User: How can a small protein bind a site where acidic side chains, which favor water, lie among aromatic and aliphatic ones, which favor burial? The target is a bacterial colicin D immunity protein domain-containing protein.

Target sequence: MKARVGDLERVVDEYLAGGQGFWDFHNAFVDLWVDAELTDDEVDRWEKAYEVVYMAAPDPVLPEDRSVGIVGEAELKSRLSECRGRTA

Starting 92-residue minibinder: MNNPNDSAETIKKKIKALKKMILALAKGSEEKFNKANEKFREVSGVDLSEESKPAVEIAKDPELRKIHRKLRAFVKFLFGEVAILKEQLRKL

Backbone model:
């Protein structure tokens, strides 16, 4: 069954709530994204989140990884919160 | 490559092609990547085949695709170009 935007929202909210580990979240989100049936508006809203998830890695992030744009979990959670429209 | 004289239509076509490249790498599809790269060449005059070759080969392996530094570096480059083009479009 093809994923929908609600599936993306669920895994993000679960991750932000501490309900799953980094790699479980990362793999779930990426797999959902590549198979999701999203409207154009949903893609426009979520592609920034996909970029951040794609470029994330678990701590510690090595200097050579940071040089190519890889971010750590604190930065990932901050950007996901912004994407979901939450400020605190 | 961005060109400051590009029309809004040309900028949108460049963005669309780059986004399709990124999605193709996420799926590990060389065929979809080559189609998107051909479109990008048509609208930009720039051919990314040589720069992309290591990333495309890595993307075919599902385990390597998620973690390999060379693939992520190329994808970061593509995201960066999209961001530059989006800013150029916003200023029109």
């Amino acid at each position: 069954m093809k994923a929908r935007v609600g599936d993306l929202e669920r895994v993000v909210d679960e991750y932000l709530a501490g309900g799953q580990g980094f790699w479980d979240f990362h793999n779930a989100f990426v797999d959902l994204w590549v198979d999701a049936e999203l409207t154009d508006d949903e893609v426009d809203r979520w592609e920034k989140a996909y970029e951040v998830v794609y470029m994330a890695a678990p701590d510690p992030v090595l200097p050579e990884d940071r040089s190519v744009g890889i971010v750590g979990e604190a930065e990932l959670k901050s950007r996901l919160s912004e994407c979901r429209g939450r400020t605190a | 490559m961005n060109n400051p004289n590009d029309s809004a239509e040309t900028i949108k076509k460049k963005i669309k092609a780059l986004k399709k490249m990124i999605l193709a790498l996420a799926k590990g599809s060389e065929e979809k990547f080559n189609k998107a790269n051909e479109k990008f060449r048509e609208v930009s005059g720039v051919d990314l085949s040589e720069e992309s070759k290591p990333a495309v080969e890595i993307a075919k392996d599902p385990e390597l695709r998620k973690i390999h530094r060379k693939l992520r570096a190329f994808v970061k480059f593509l995201f960066g170009e999209v961001a530059i083009l989006k800013e150029q479009l916003r200023k029109l």

Expert: It has to cover the nonpolar surface while leaving charged groups access to water or a partner. All structures and binding changes here are computed predictions, not experimental observations. Each mutant is made from, and compared with, the best design so far.

User: How does the binder fare with p.Arg69Tyr/p.Phe79Ile?

Expert: It ranks lower than the start. In binder helix 5, Arg69 forms a salt bridge with target Asp65 and lies against Glu64, while Phe79 rests on target Tyr50 and Glu51. Losing the charge or the ring could matter, but the mutant cannot be placed reliably.

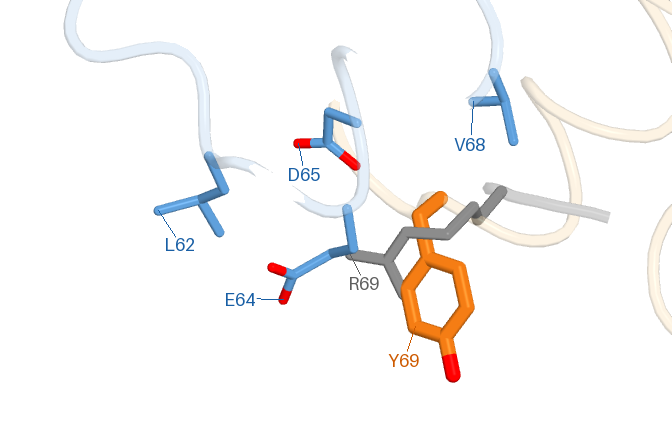
Binder p.Arg69Tyr is shown with the old side chain gray, the new one orange, and target Leu62, Glu64, Asp65 and Val68 blue. Throughout, dashed lines are the polar contacts of just the one model drawn; the description keeps to bonds found in a majority of the models.

User: What about p.Ile67Trp/p.Phe79His?

Expert: This is inferior by the score. Ile67, in binder helix 4, sits against target Trp23. Tryptophan adds bulk there, and histidine makes position 79 more polar. Either might fit poorly, though the new contacts are uncertain.

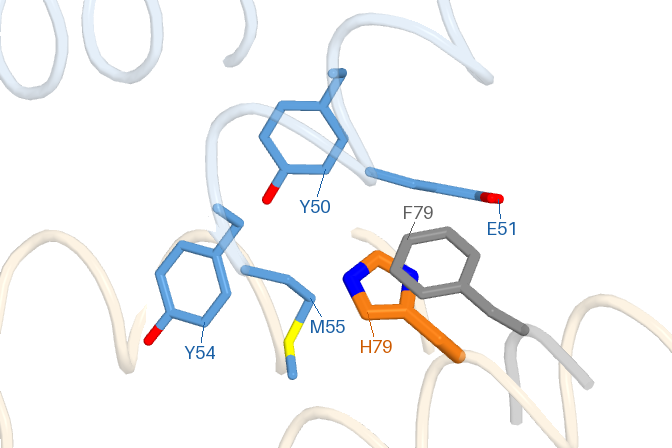
Binder p.Phe79His appears with target Tyr50, Glu51, Tyr54 and Met55.

User: And p.Ile22Lys/p.Lys66Asn?

Expert: The pair gives a predicted loss. Ile22, in binder helix 1, only grazes target Tyr50, as binder Lys66 does target Asn27. With no dependable model of the mutant complex, these faint contacts leave the loss unexplained.

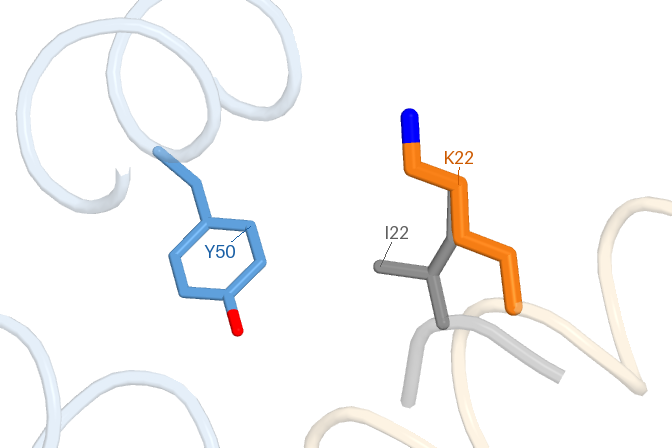
Binder p.Ile22Lys is overlaid on the earlier design's pose beside target Tyr50.

User: What does p.Lys19Arg/p.Arg72Lys do?

Expert: It brings a large predicted gain, and both replacements carry forward. In binder helix 1, Lys19 pairs only with target Glu47, whereas Arg19 bridges Asp44 and Glu47 and leans on Val43. Its broad guanidinium group plausibly suits neighboring carboxylates.

In helix 5, binder Arg72 hydrogen-bonds to the backbone of target Ala56. Lys72 bonds to that of target Tyr54 instead, keeps the Ile70 contact and lies along Tyr54 and Met55. Binder Lys76 and Lys86 gain salt bridges to target Glu51 and Asp44, respectively, although Lys76 leaves target Val68. Neither replacement can take sole credit.

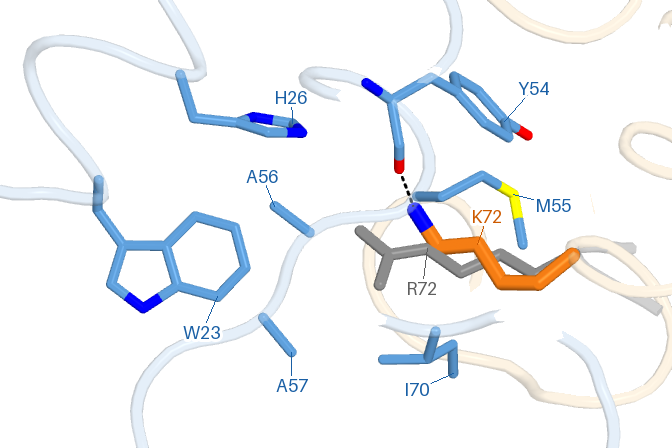
Binder p.Arg72Lys is shown among target Trp23, His26, Tyr54, Met55, Ala56, Ala57 and Ile70.

User: How does p.Arg19Lys/p.Arg65Leu compare?

Expert: It ranks far lower, and its placement is uncertain. Binder Arg65 only brushes target Tyr54, so giving up the salt bridges of binder Arg19 seems the likelier cause, though the pair does not isolate it.

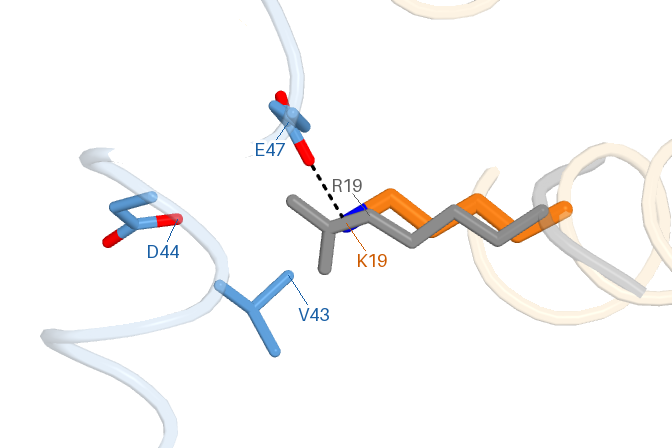
Binder p.Arg19Lys appears with target Val43, Asp44 and Glu47.

User: What happens with p.Lys27Gly/p.Leu71Phe?

Expert: These replacements are expected to reduce affinity. Binder Lys27 covers target Val34 and, in this design, pairs with Asp35. Glycine loses the bridge and scarcely reaches target Val34 or Tyr50. Binder position 71 skims target Tyr54 with either side chain. Binder Ala26 gains contact with that ring, but the missing lysine may count for more.

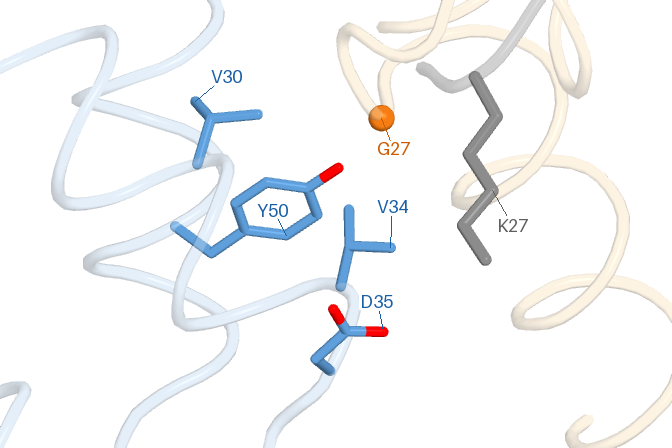
Binder p.Lys27Gly is drawn with target Val30, Val34, Asp35 and Tyr50.

User: And with p.Leu23Ala/p.Lys72Arg?

Expert: The mutant ranks lower. Shortening binder Leu23 removes most of its contact with target Val34. Binder Arg72 retains the lysine's packing but moves its hydrogen bond from the backbone of target Tyr54 to that of Ala56. Either change could outweigh the new contact between binder Ile22 and target Tyr50.

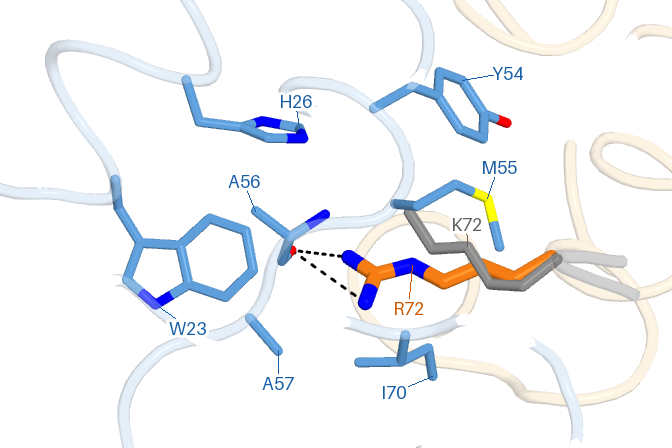
Binder p.Lys72Arg appears among target Trp23, His26, Tyr54, Met55, Ala56, Ala57 and Ile70.

User: What is predicted for p.Lys72Trp/p.Phe79Arg?

Expert: A large loss is predicted, with no reliable bound arrangement. Tryptophan removes the flexible amine that binder Lys72 offers the target backbone. Arginine puts a charge where binder Phe79 covers target Tyr50, Glu51 and Tyr54. Both are plausible mismatches.

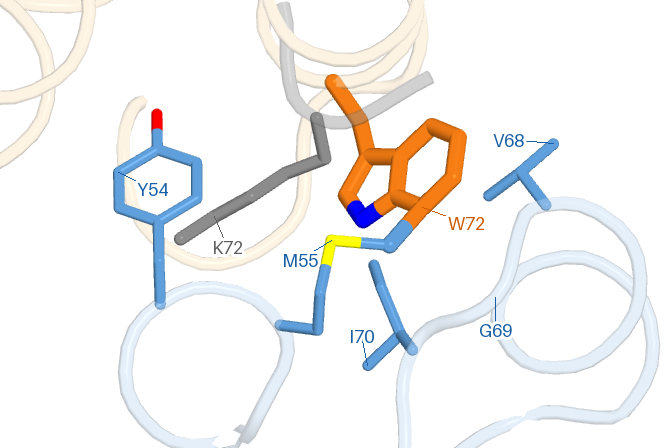
Binder p.Lys72Trp is shown with target Tyr54, Met55, Val68, Gly69 and Ile70.

User: How about p.Lys72Arg/p.Phe79Tyr?

Expert: It is far inferior by the score. The binder keeps a positive charge at 72 and a ring at 79, yet its new contacts cannot be assigned with confidence. The added hydroxyl may be hard to accommodate against the target's tyrosines, but the arginine could contribute too.

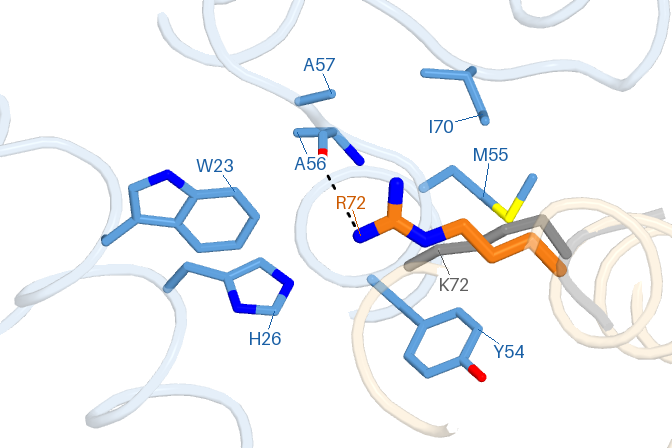
Target Trp23, His26, Tyr54, Met55, Ala56, Ala57 and Ile70 are drawn around binder p.Lys72Arg.

User: Where does p.Ile22Arg/p.Arg65His rank?

Expert: It ranks about level and is not carried forward. Binder position 22 trades a glancing contact with target Tyr50 for packing and a salt bridge with Glu47, while binder position 65 loses its light touch on target Tyr54. An extra salt bridge need not help, perhaps because binder Arg19 and Lys86 already serve that glutamate.

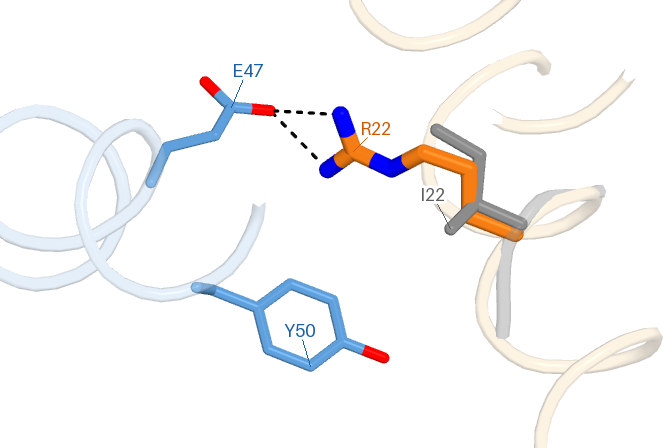
Binder p.Ile22Arg appears beside target Glu47 and Tyr50.

User: What does p.Val82His do alone?

Expert: It is expected to reduce affinity sharply. Val82, in binder helix 5, hardly reaches target Glu47. Histidine presses against it, and binder Arg19 loses its bridge to target Asp44. A rigid polar ring here may disturb the nearby charge pairs.

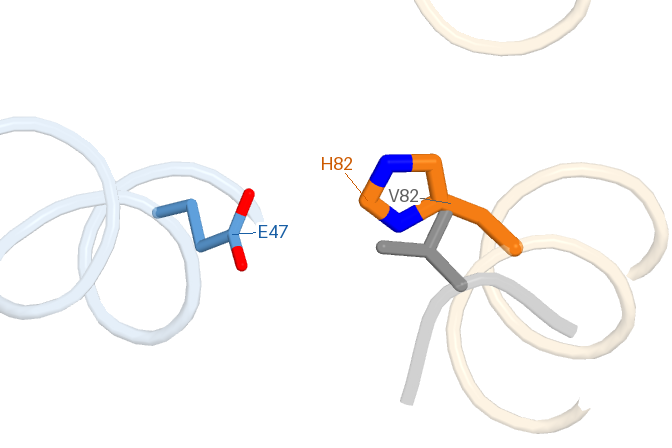
Binder p.Val82His is shown beside target Glu47.

User: And p.Gly80Asp/p.Val82Leu?

Expert: This mutant is superior by the score and becomes the best design so far. Binder Leu82 also settles against target Glu47, and its flexible hydrocarbon may fill the space better than valine or histidine. Binder Gly80 has no stable target contact, whereas Asp80 brings a like charge near target Glu51. Binder Lys86 also loses its bridge to target Asp44. Leucine therefore looks the likelier benefit, but its effect is not isolated.

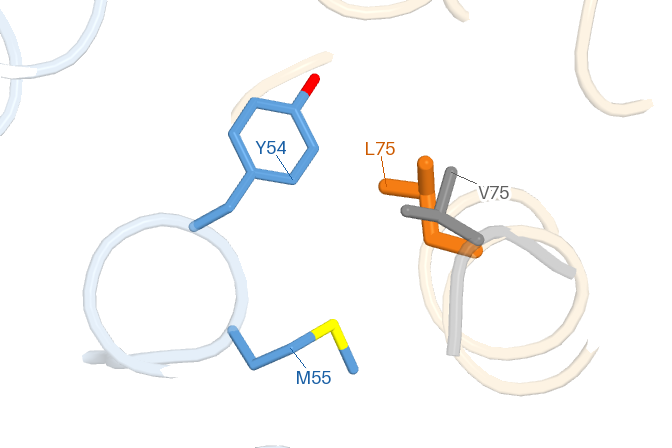
Binder p.Val75Leu is drawn with target Tyr54 and Met55.

User: How does p.Val75Leu fare in the design that precedes that pair?

Expert: It ranks lower than that design and is not kept. Both side chains, in binder helix 5, rest on target Tyr54. With leucine, binder Ile22 and Ala26 gain contact with target Tyr50 and Tyr54, but binder Lys72 and Lys76 lose their packing against target Tyr54 and Met55, respectively. The extra bulk may displace its neighbors.

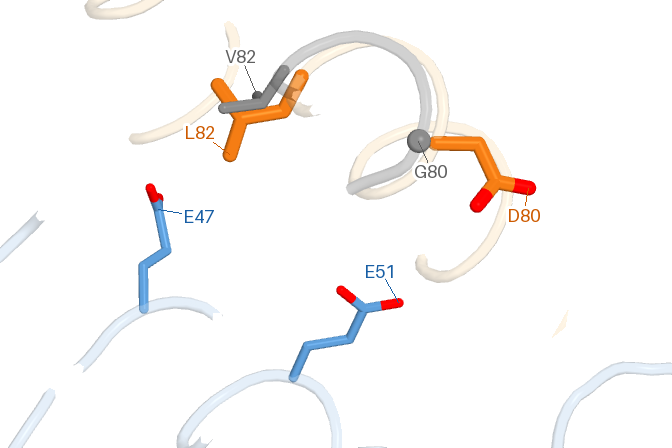
Binder p.Gly80Asp/p.Val82Leu appears with target Glu47 and Glu51.

User: What follows from p.Leu71His in the best design so far?

Expert: It is expected to enhance affinity and is carried forward. Leu71, in binder helix 5, merely skims target Tyr54, whereas histidine lies against it and forms a hydrogen bond. A compact polar ring plausibly suits a tyrosine, which offers both a flat face and hydrogen bonding. Binder Ile22 and Ala26 close onto target Tyr50 and Tyr54. Binder Lys72 gives up packing against target Tyr54 but adds a hydrogen bond to the Ala56 backbone.

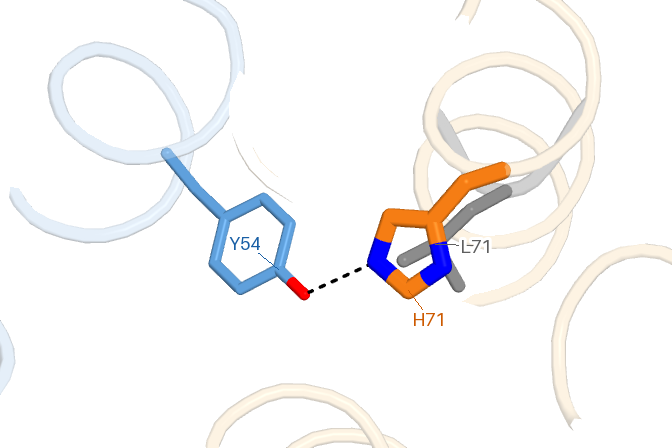
Binder p.Leu71His is shown beside target Tyr54.

User: How does p.Ala26Pro/p.Lys72Asp fare?

Expert: The predicted loss is large. Binder Asp72 touches target Val68 and Ile70 but lacks the lysine's hydrogen bonds, as expected of a carboxylate that cannot donate to backbone carbonyls. Binder position 26 exchanges packing for a backbone hydrogen bond with target Tyr54, and proline may strain helix 1. Contacts also shift more widely: binder Lys66 and Ile67 leave target Trp23, while binder Leu25 meets target Tyr54. Either replacement could be responsible.

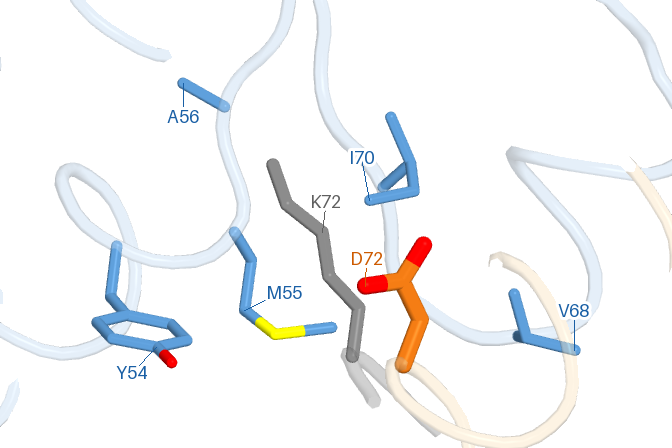
Binder p.Lys72Asp appears with target Tyr54, Met55, Ala56, Val68 and Ile70.

User: What about p.Arg19Ile?

Expert: It is inferior by the score. Isoleucine forfeits the salt bridges to target Asp44 and Glu47 and only grazes the latter. Binder Lys72 also loses its bond to target Ala56. This single replacement supports the value of a long, positive side chain at binder position 19.

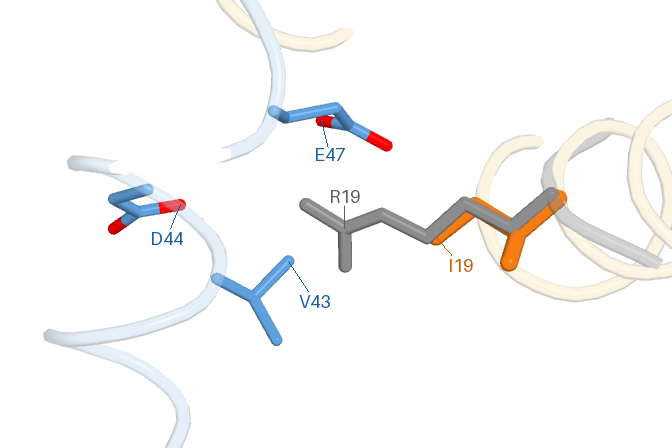
Binder p.Arg19Ile is drawn with target Val43, Asp44 and Glu47.

User: And p.His71Tyr/p.Gln88Arg?

Expert: The pair ranks lower. Binder Tyr71 keeps both packing and hydrogen bonding with target Tyr54, and binder position 88 makes no lasting target contact either way. Binder Ile22 and Ala26 gain interactions with target Tyr54, while binder Lys72 loses its bond to target Ala56. The larger ring may shift the fit, but the contacts do not settle the cause.

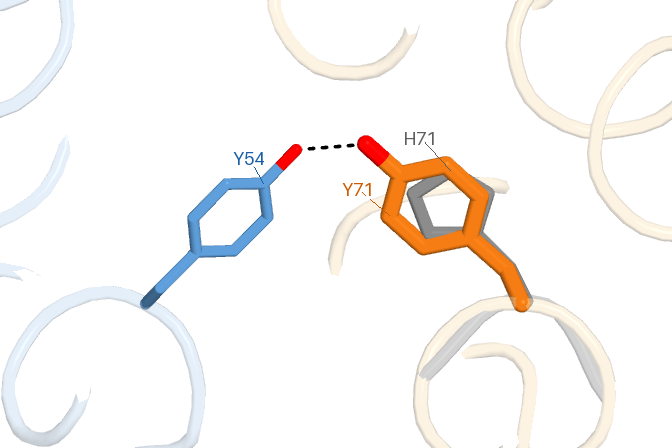
Binder p.His71Tyr appears beside target Tyr54.

User: Which design ranks highest overall?

Expert: The one carrying p.Lys19Arg/p.Leu71His/p.Arg72Lys/p.Gly80Asp/p.Val82Leu, which ranks far higher than the start and has a confidently predicted interface.

Its sequence: MNNPNDSAETIKKKIKALRKMILALAKGSEEKFNKANEKFREVSGVDLSEESKPAVEIAKDPELRKIHRKHKAFVKFLFDELAILKEQLRKL

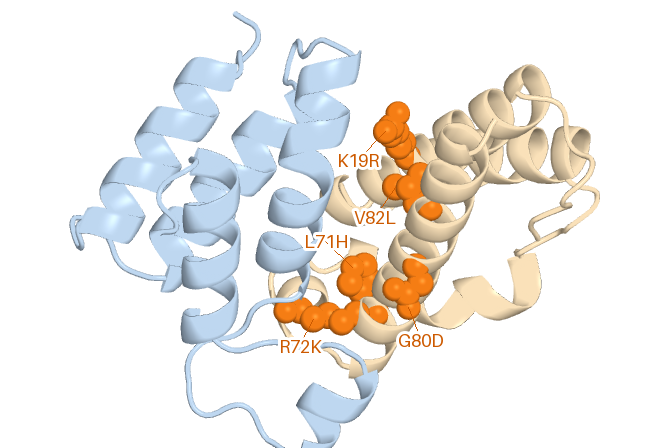
The whole complex shows the target in pale blue and the binder in pale orange, with side chains that differ from the start as orange spheres.

User: What does this target want from a binder?

Expert: The predictions favor positive side chains facing its acids: binder Arg19 at target Asp44 and Glu47, supported by binder Arg69, Lys76 and Lys86 at target Asp65, Glu51 and Glu47. Around target Tyr54, they favor a binder with histidine at 71, lysine at 72 to reach the backbone, compact valine at 75 and phenylalanine at 79. Aliphatic binder residues Leu23, Ile67 and Leu82 cover target Val34, Trp23 and Glu47.

Single replacements argue against isoleucine at binder position 19, leucine at 75 and histidine at 82. Paired ones suggest, less firmly, avoiding shorter side chains at 23 and 27 and leaving Lys72 and Phe79 in place. Added contacts are not enough on their own, so each is best weighed against what it displaces.